# Reshaping a nanobody's interface with NrdR

The starting design is a nanobody that sets all three CDR loops against a largely helical face of NrdR, a bacterial transcriptional repressor. Every structure and change in binding here is computed, not measured.

Target: MICPFCGRDHDRVIDSRSSDGGHVVRRRRQCEECSKRFTTYERVEETNRLVVVKRDGTRAPFNRENILKGVQSACGKRAIAEAAKTRLVDEVEEEIHKVYDREVDSRRIGELVASKLRDLDEIAYVRFASEYYQFRNVGDILNQLEELNTRVKDVREQGKLFEDGEAAKRKGR

Starting design: QLQLVESGGGLVQAGGSMRLSCAASRNIGIAEVGWHRQAPGKQRELVAKIIDDDTDYADSVKGRFTISRDNTKNTVYLQMNSLKVEDTAVYYCAAVDMEDWATYWGQGTQVTVSS

Computed backbone of the complex, before any changes:
């Protein structure tokens, strides 16, 4: 561990104790270079304990692989790098874990994936949307295509802003 | 909720052919669908998968098995040719549902290859 006093990464643990009901291990460390002592706290990195609430109200484990498979399906006939698909799924997983602690509605996941696919590739978005929204007629398809054309125009106009976070801080536009 | 129903299993002699069907309760036209199998005393293994029109196979079945999809019937097929005794297993259909972000499994169908 990097010593907070000398910056060297050479220490030994001289004492260990459980705390926080066994969820945290407190360790007393001594730097081998400067002999000063410091305390660290260790806890299990939070694993994915999130569950998906299905449309019928039942629950399933949150599984990023299922999201990746859906993104891969939507991108199936598009020249999109695997790294871009993986990055999209990483972003979805990150955003979900920032906002939700125990449960996430499956529709929220679908909305987030749809939004990111729209920005990545419009045709992949239409392929995803046709299955996800269960399009029943040409009118439904045309409405989605019309929204994408409006979004493309708006993105071009917004590209002049340069600052991602500033609009989110302002009330009333 | 997505439901998957396998059919077409049974007894067949080595060297024979058999076709399994997996009928879905709704349209899953681009979703990943896979055939898995579990032989007695072994772990379940992926045999073949289809994502849209793209197919992939386990090495043990390449050239003998063909996965295909008929979206007008919401059905995925596994054509098994040149069957071997070691192909004896319960075969399961699995699909990843983009509405629920969960994997759904069928009940399984027994395939028995006799020497």
């Amino acid at each position: 561990m990097i010593c907070p006093f000398c910056g060297r990464d050479h220490d030994r643990v001289i004492d260990s104790r459980s705390s926080d009901g066994g969820h945290v291990v407190r360790r007393r460390r001594q730097c081998e270079e400067c002999s000063k002592r410091f305390t660290t706290y260790e806890r299990v990195e939070e694993t994915n304990r999130l569950v998906v609430v299905k449309r019928d109200g039942t629950r399933a484990p949150f599984n990023r692989e299922n999201i990746l498979k859906g993104v891969q399906s939507a991108c199936g006939k598009r020249a999109i790098a695997e790294a871009a698909k993986t990055r999209l799924v990483d972003e979805v997983e990150e955003e979900i874990h920032k906002v939700y602690d125990r449960e996430v509605d499956s529709r929220r996941i679908g909305e987030l994936v749809a939004s990111k696919l729209r920005d990545l590739d419009e045709i992949a978005y239409v392929r995803f949307a046709s299955e996800y929204y269960q399009f029943r007629n040409v009118g439904d398809i045309l409405n989605q295509l019309e929204e994408l054309n409006t979004r493309v125009k708006d993105v071009r106009e917004q590209g002049k802003l340069f600052e991602d976070g500033e609009a989110a801080k302002r009330k009333g536009r | 909720q997505l439901q998957l129903v396998e059919s077409g299993g049974g007894l067949v002699q080595a060297g024979g052919s058999m076709r399994l069907s997996c009928a879905a309760s709704r349209n899953i036209g681009i979703a990943e669908v896979g055939w898995h199998r579990q032989a007695p005393g072994k772990q379940r293994e992926l045999v073949a998968k289809i994502i849209d029109d793209d197919t992939d196979y386990a090495d043990s079945v390449k050239g003998r098995f063909t996965i295909s999809r008929d979206n007008t019937k919401n059905t995925v097929y596994l054509q098994m040719n040149s069957l071997k005794v070691e192909d004896t297993a319960v075969y399961y259909c699995a699909a990843v549902d983009m509405e629920d972000w969960a994997t759904y499994w069928g009940q399984g169908t027994q395939v028995t290859v006799s020497s």

Numbering is sequential along each chain, with no antibody scheme. In the binder's CDR3, Trp101 nestles among target Ile67, Ile109, Val113 and Phe128. CDR2 offers aspartates to target Lys77 and Arg127, while CDR1 meets target Ser73 and Glu131. All swaps are in the binder.

## 1. I30E/E99S/Y104F

Ile30 rests against target Ser73, Arg127 and Glu131, Glu99 leans on target Arg55, and Tyr104 hydrogen-bonds to target Lys54. The predicted call is much weaker binding than the start. Glu30 and Ser99 manage only backbone hydrogen bonds, and Phe104 lacks the bonding hydroxyl. Any of these losses could matter.

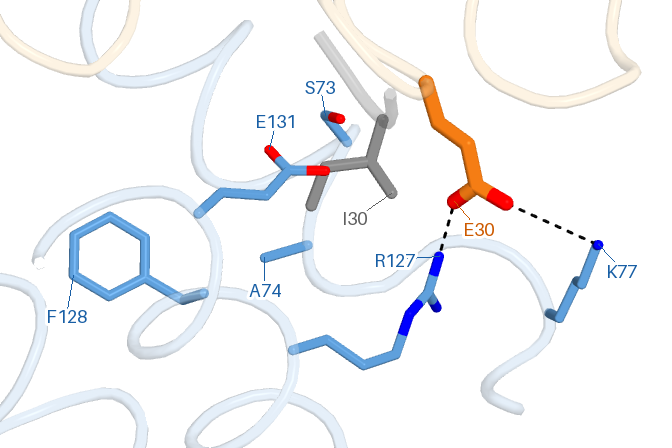
I30E near target Ser73, Arg127 and Glu131, with the old side chain gray, the new one orange and target residues blue. Only one of the repeated predictions is pictured each time, with dashes for its possible hydrogen bonds; only those that persist from model to model count as bonds in the text.

## 2. G29K/D53M/M98D

Gly29 grazes target Glu131, Asp53 pairs with target Lys77, and Met98 contacts target Gly70, Phe128 and Glu131. This complex is predicted to be far looser. No reliable pose emerges, so the cost of putting aspartate beside target Phe128 is only a plausible explanation.

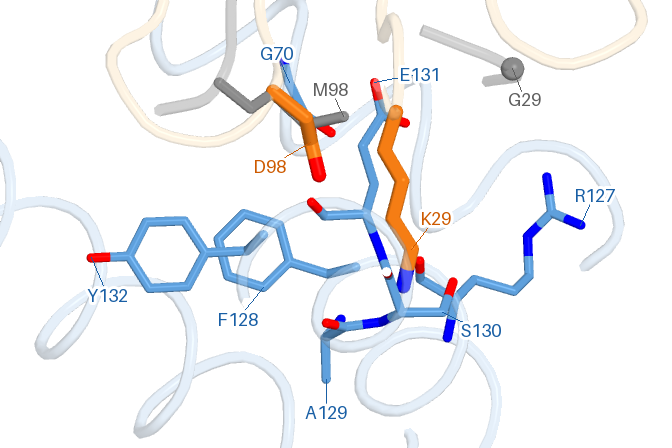
M98D and G29K laid onto the earlier pose, near target Gly70, Phe128 and Glu131.

## 3. V96F

Val96 in CDR3 lies against target Asn66 and Lys69. If you make this swap, predicted binding goes up, and this becomes the current lead. The ring also reaches target Gly70, and binder Thr103 gains a hydrogen bond to target Lys69, which may outweigh a few contacts lost elsewhere.

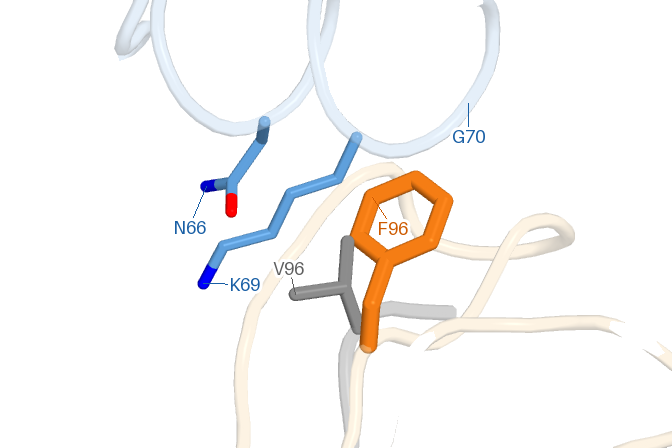
V96F beside target Asn66, Lys69 and Gly70.

## 4. I51L

Ile51 in CDR2 touches target Gln72 and Ser73. The swap renders the binder much less potent in the prediction. Leu51 keeps only target Ser73, and binder Thr103 loses its hydrogen bonds. In this background, moving a side-chain branch may shift how the whole binder sits.

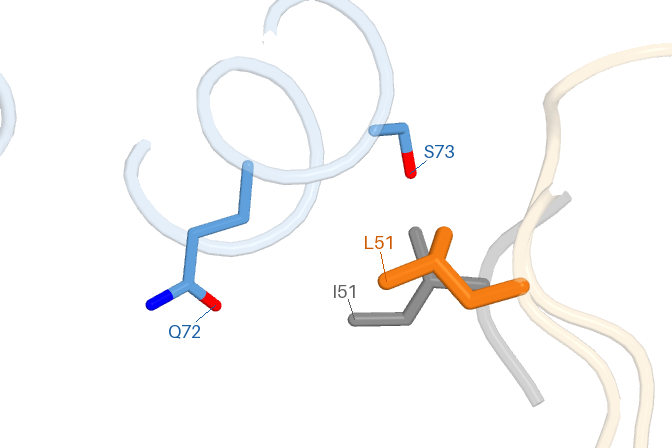
I51L beside target Gln72 and Ser73.

## 5. A31S/D52V/A102E

Ala31 brushes target Ser73, Ala102 brushes target Lys54 and Asn66, and Asp52 forms salt bridges with target Lys77 and Arg127. Introduced into the current lead, these swaps produce a large predicted loss. Ser31 bonds to target Glu131 and Glu102 pairs with target Lys54, apparently too little to offset changes such as Val52 nearly losing contact.

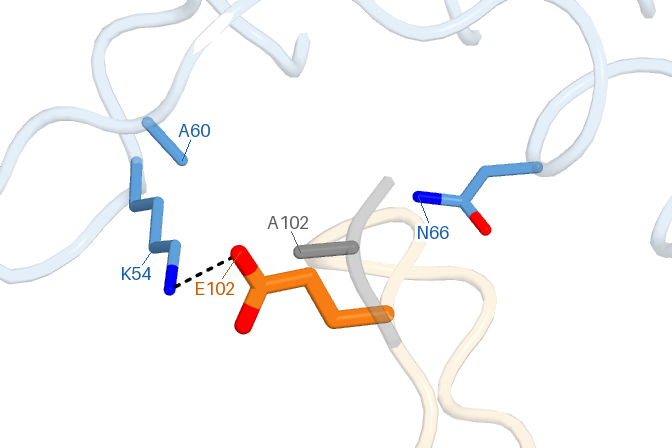
A102E near target Lys54, Ala60 and Asn66.

## 6. D52Y/E99Q/W101T

Asp52 holds its salt bridges, Glu99 hydrogen-bonds to target Ser106 and Gln134, and Trp101 fills the hydrophobic pocket. What this set does, basically, is sharply reduce predicted binding. The pose is too uncertain to read, though threonine probably leaves much of the pocket empty.

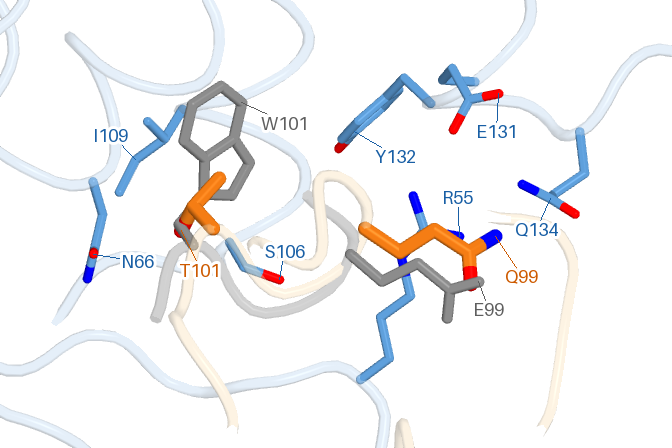
W101T and E99Q with target Arg55, Ser106, Ile109 and Gln134.

## 7. D52N/F96V/E99Y

Asp52 pairs with target Lys77 and Arg127, Phe96 reaches target Gly70, and Glu99 bonds to target Ser106 and Gln134. The computed verdict is weaker binding than the current lead. Asn52 trades salt bridges for hydrogen bonds, and Tyr99 lies against target Arg55 and Gln134. Undoing the helpful V96F may explain part of the drop.

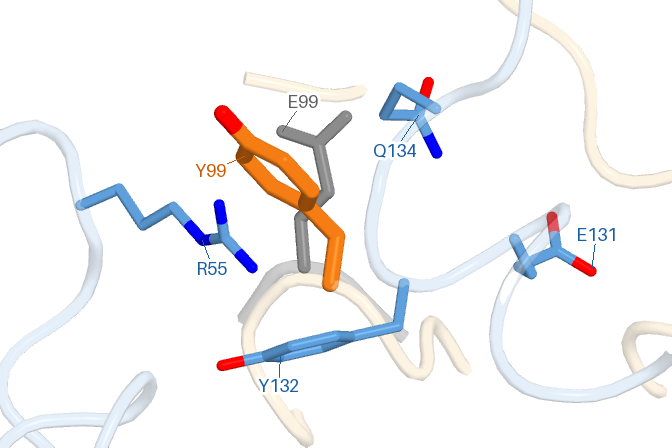
E99Y near target Arg55 and Gln134.

## 8. W101V

Trp101 contacts target Ile67, Gly70, Ser106, Ile109, Gly110, Val113 and Phe128. With valine, the modelled complex is far looser. Val101 only skims the pocket and cannot replace the indole's hydrogen bond to the target Ser106 backbone. This isolated swap suggests that tryptophan is an anchor.

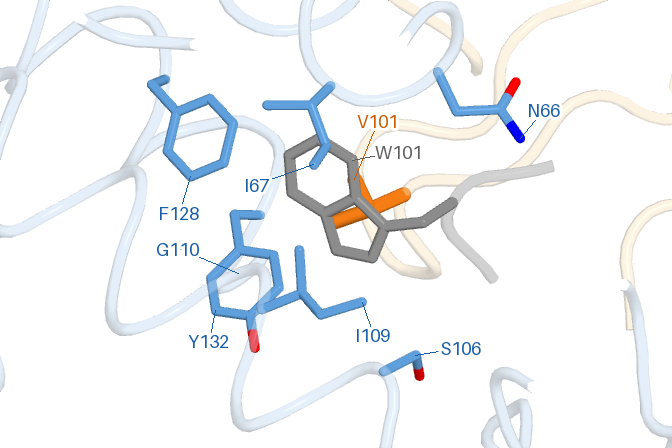
W101V among target Ile67, Ser106, Ile109 and Phe128.

## 9. G29N/F96Y/E99L

Gly29 sits near target Glu131, Phe96 covers target Asn66, Lys69 and Gly70, and Glu99 bonds to target Gln134. Make these swaps and expected binding goes down. Asn29 bonds to target Glu131, Tyr96 bonds to target Asn66, and Leu99 meets target Arg55 and Tyr132. Binder Thr103 loses its hydrogen bonds, however, possibly offsetting those gains.

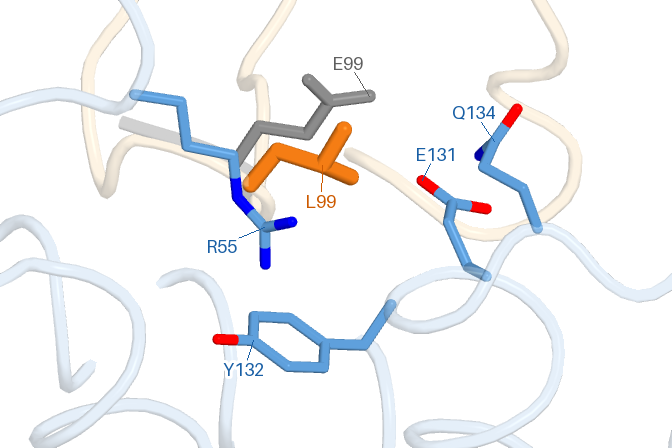
E99L near target Arg55, Tyr132 and Gln134.

## 10. D52N/D54E/D97Y

Asp52 has its salt bridges, Asp54 grazes target Gly76 and Lys77, and Asp97 has no lasting contact. These swaps leave the binder far less potent, as modelled. Asn52 hydrogen-bonds to target Ser73 and Arg127, while Glu54 and Tyr97 find no stable partner. The contacts don't explain so large a drop.

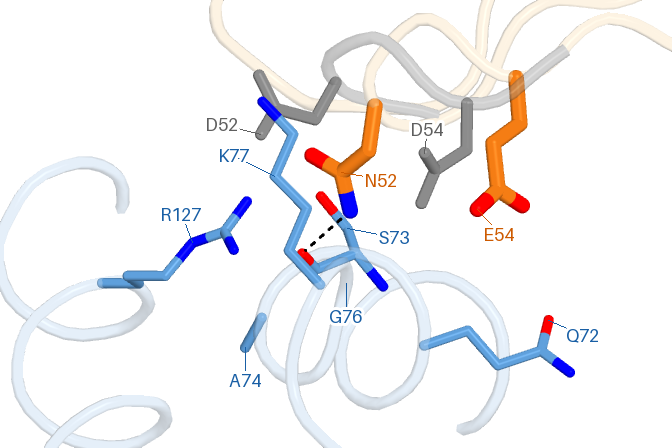
D52N and D54E near target Ser73, Lys77 and Arg127.

## 11. F96S/M98L/W101H

Phe96 covers target Asn66, Lys69 and Gly70, Met98 touches target Phe128, and Trp101 occupies the pocket. Together the swaps produce a large loss in computed binding. Leu98 remains well engaged, but Ser96 keeps only target Lys69, and His101 misses target Val113 and Phe128. An underfilled pocket probably contributes.

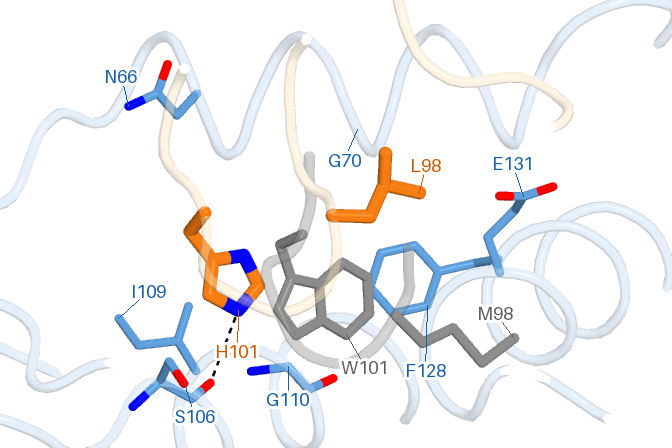
W101H and M98L near target Ser106, Ile109 and Phe128.

## 12. Y104W

Tyr104, at the end of CDR3, hydrogen-bonds to target Lys54. What this swap does is cut predicted binding severely. Trp104 rests against the lysine without that bond, suggesting that extra aromatic surface is a poor substitute for the hydroxyl.

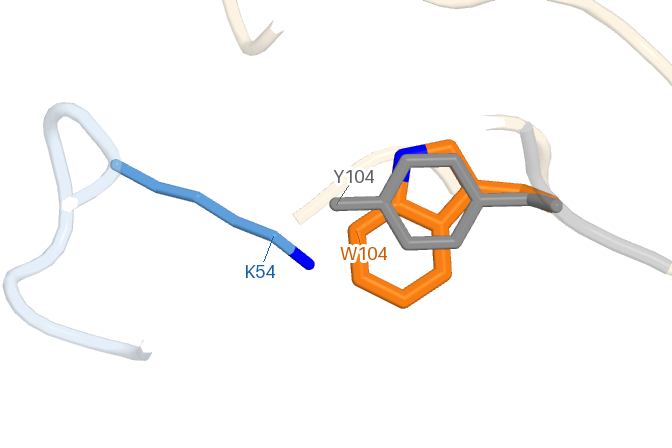
Y104W beside target Lys54.

## 13. D54E/E99L/T103R

Asp54 skims target Lys77, Glu99 bonds to target Gln134, and Thr103 bonds to target Asn66 and Lys69. The predicted call is weakened binding. Glu54 makes no lasting contact, and Leu99 again meets target Arg55 and Tyr132. Arg103 gives up threonine's bonds and brings positive charge near target Lys69, a likely penalty.

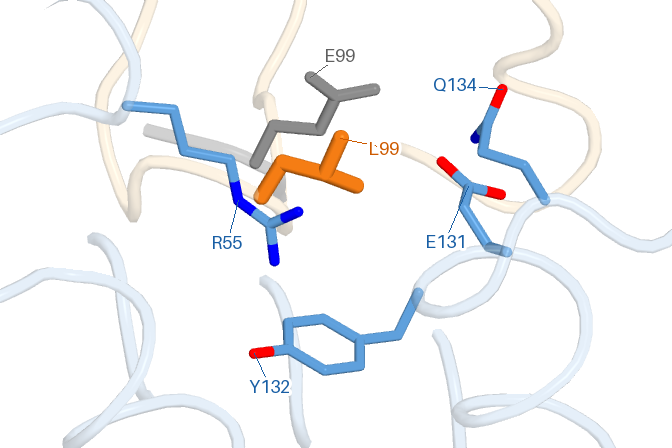
E99L beside target Arg55 and Tyr132.

## 14. I28S/I51L/F96T

Ile28 in CDR1 grazes target Glu131, Ile51 touches target Gln72 and Ser73, and Phe96 covers target Asn66, Lys69 and Gly70. The complex is predicted to be tighter, making this the current lead.

Leu51 now spans target Lys69, Gln72 and Ser73, Thr96 keeps target Asn66 and Lys69, and Ser28 stays peripheral. Binder Ala31 also reaches target Lys69. Since I51L alone was strongly disfavored, context matters: perhaps the smaller residue at 96 lets the loops settle around that lysine.

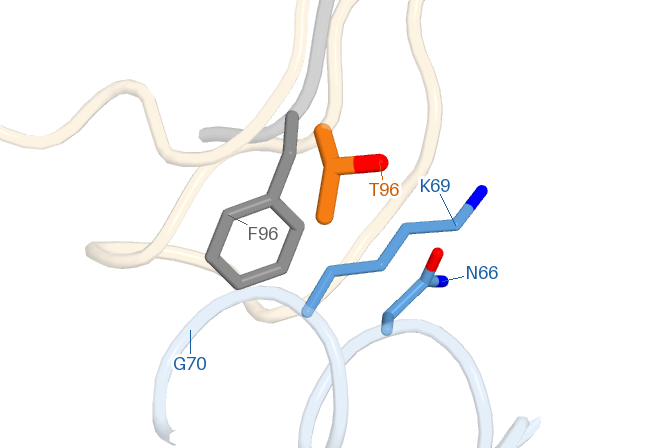
F96T beside target Asn66, Lys69 and Gly70.

## 15. I30V/D52E/T103L

Ile30 now only brushes target Glu131, Asp52 retains its salt bridges, and Thr103 bonds to target Asn66. If you make these swaps, predicted binding stays roughly put, so the lead stands. Glu52 engages target Ser73 and Arg127, perhaps compensating for Val30 and Leu103, which make little or no contact.

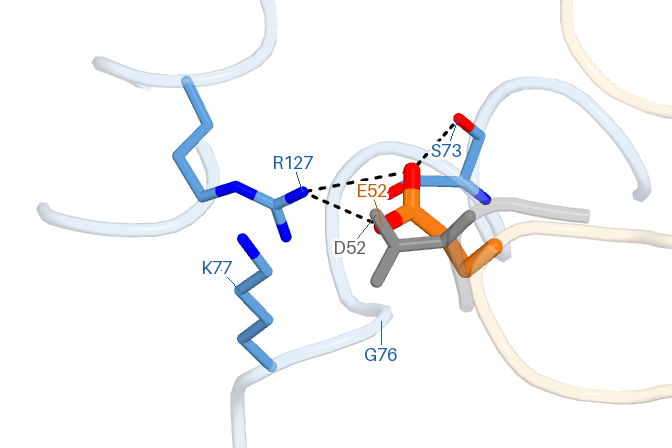
D52E near target Ser73, Lys77 and Arg127.

## 16. D52N

Asp52 pairs with target Lys77 and Arg127. Neutralizing it renders the binder about equally potent in the prediction, and the lead is unchanged. Asn52 rests against target Ser73 and bonds to its backbone, apparently a fair exchange for the salt bridges.

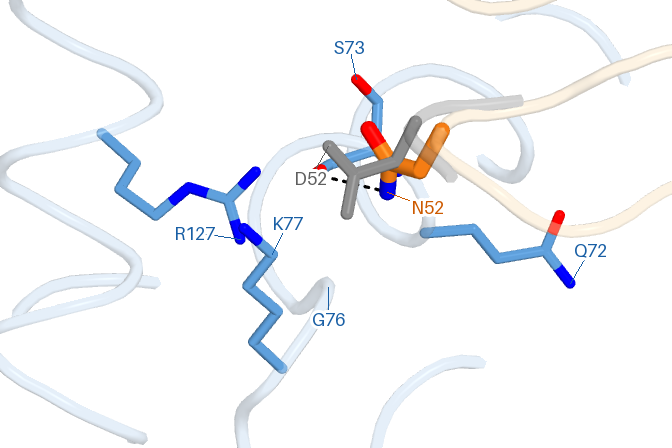
D52N near target Gln72, Ser73, Lys77 and Arg127.

## 17. D52N/D97Y/E99I

Asp52 holds the same salt bridges, Asp97 has no stable partner, and Glu99 contacts target Arg55, Ser106 and Gln134. Introduced into the current lead, these swaps produce a predicted gain and are kept.

Asn52 bonds to the backbone of target Gln72 and Ser73, Tyr97 grazes target Gln134, and Ile99 lies against target Arg55 and Tyr132. D52N alone was neutral, so the gain probably involves position 97, 99 or both.

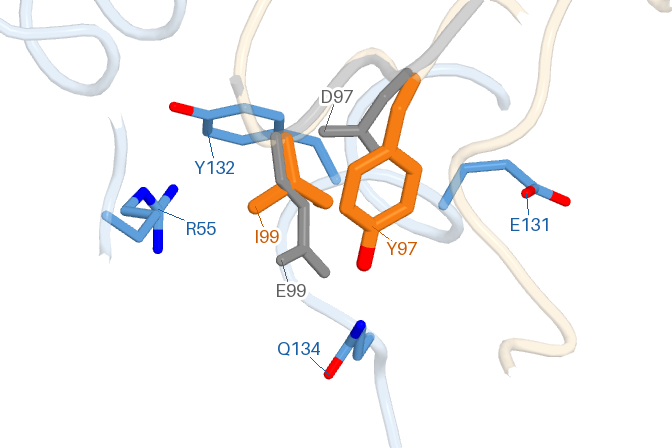
E99I and D97Y near target Arg55, Tyr132 and Gln134.

## What NrdR wants from a binder

Design 17 is the best overall. It carries I28S/I51L/D52N/V96T/D97Y/E99I, has a confidently modelled interface, and is predicted to bind far better than the start.

Final design: QLQLVESGGGLVQAGGSMRLSCAASRNSGIAEVGWHRQAPGKQRELVAKILNDDTDYADSVKGRFTISRDNTKNTVYLQMNSLKVEDTAVYYCAATYMIDWATYWGQGTQVTVSS

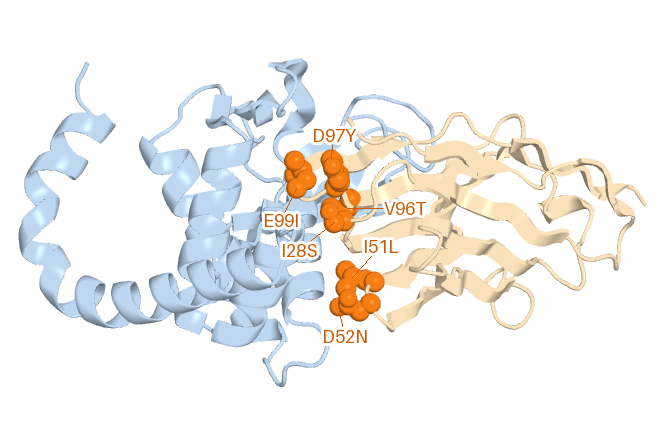
The final complex, with the target pale blue, the binder pale orange and side chains that differ from the start as orange spheres.

The predictions favor tryptophan at binder position 101, where it fills the hydrophobic pocket and bonds to the target Ser106 backbone. They also favor keeping Tyr104, although its bond to target Lys54 is not evident in the final model. Nonpolar Met98 against target Phe128 is worth preserving, though it was never changed alone. Binder Glu32 and Asp100 meet target Lys69 and Lys54 respectively, but neither was varied.

Along the target helix from Asn66 to Ser73, positions 51 and 96 are best chosen together: Leu51 is favored alongside Thr96 and Ser28, but disfavored in the Phe96 background. Position 52 tolerates neutral asparagine, so hydrogen bonding seems sufficient there. Hydrophobic Ile99 is favored in combination with Asn52 and Tyr97, although designs with Leu99 make similar contacts and still fall behind.

The predictions argue against shrinking Trp101 or putting tryptophan at 104 and, more tentatively, against an acid at 98 or a positive charge at 103.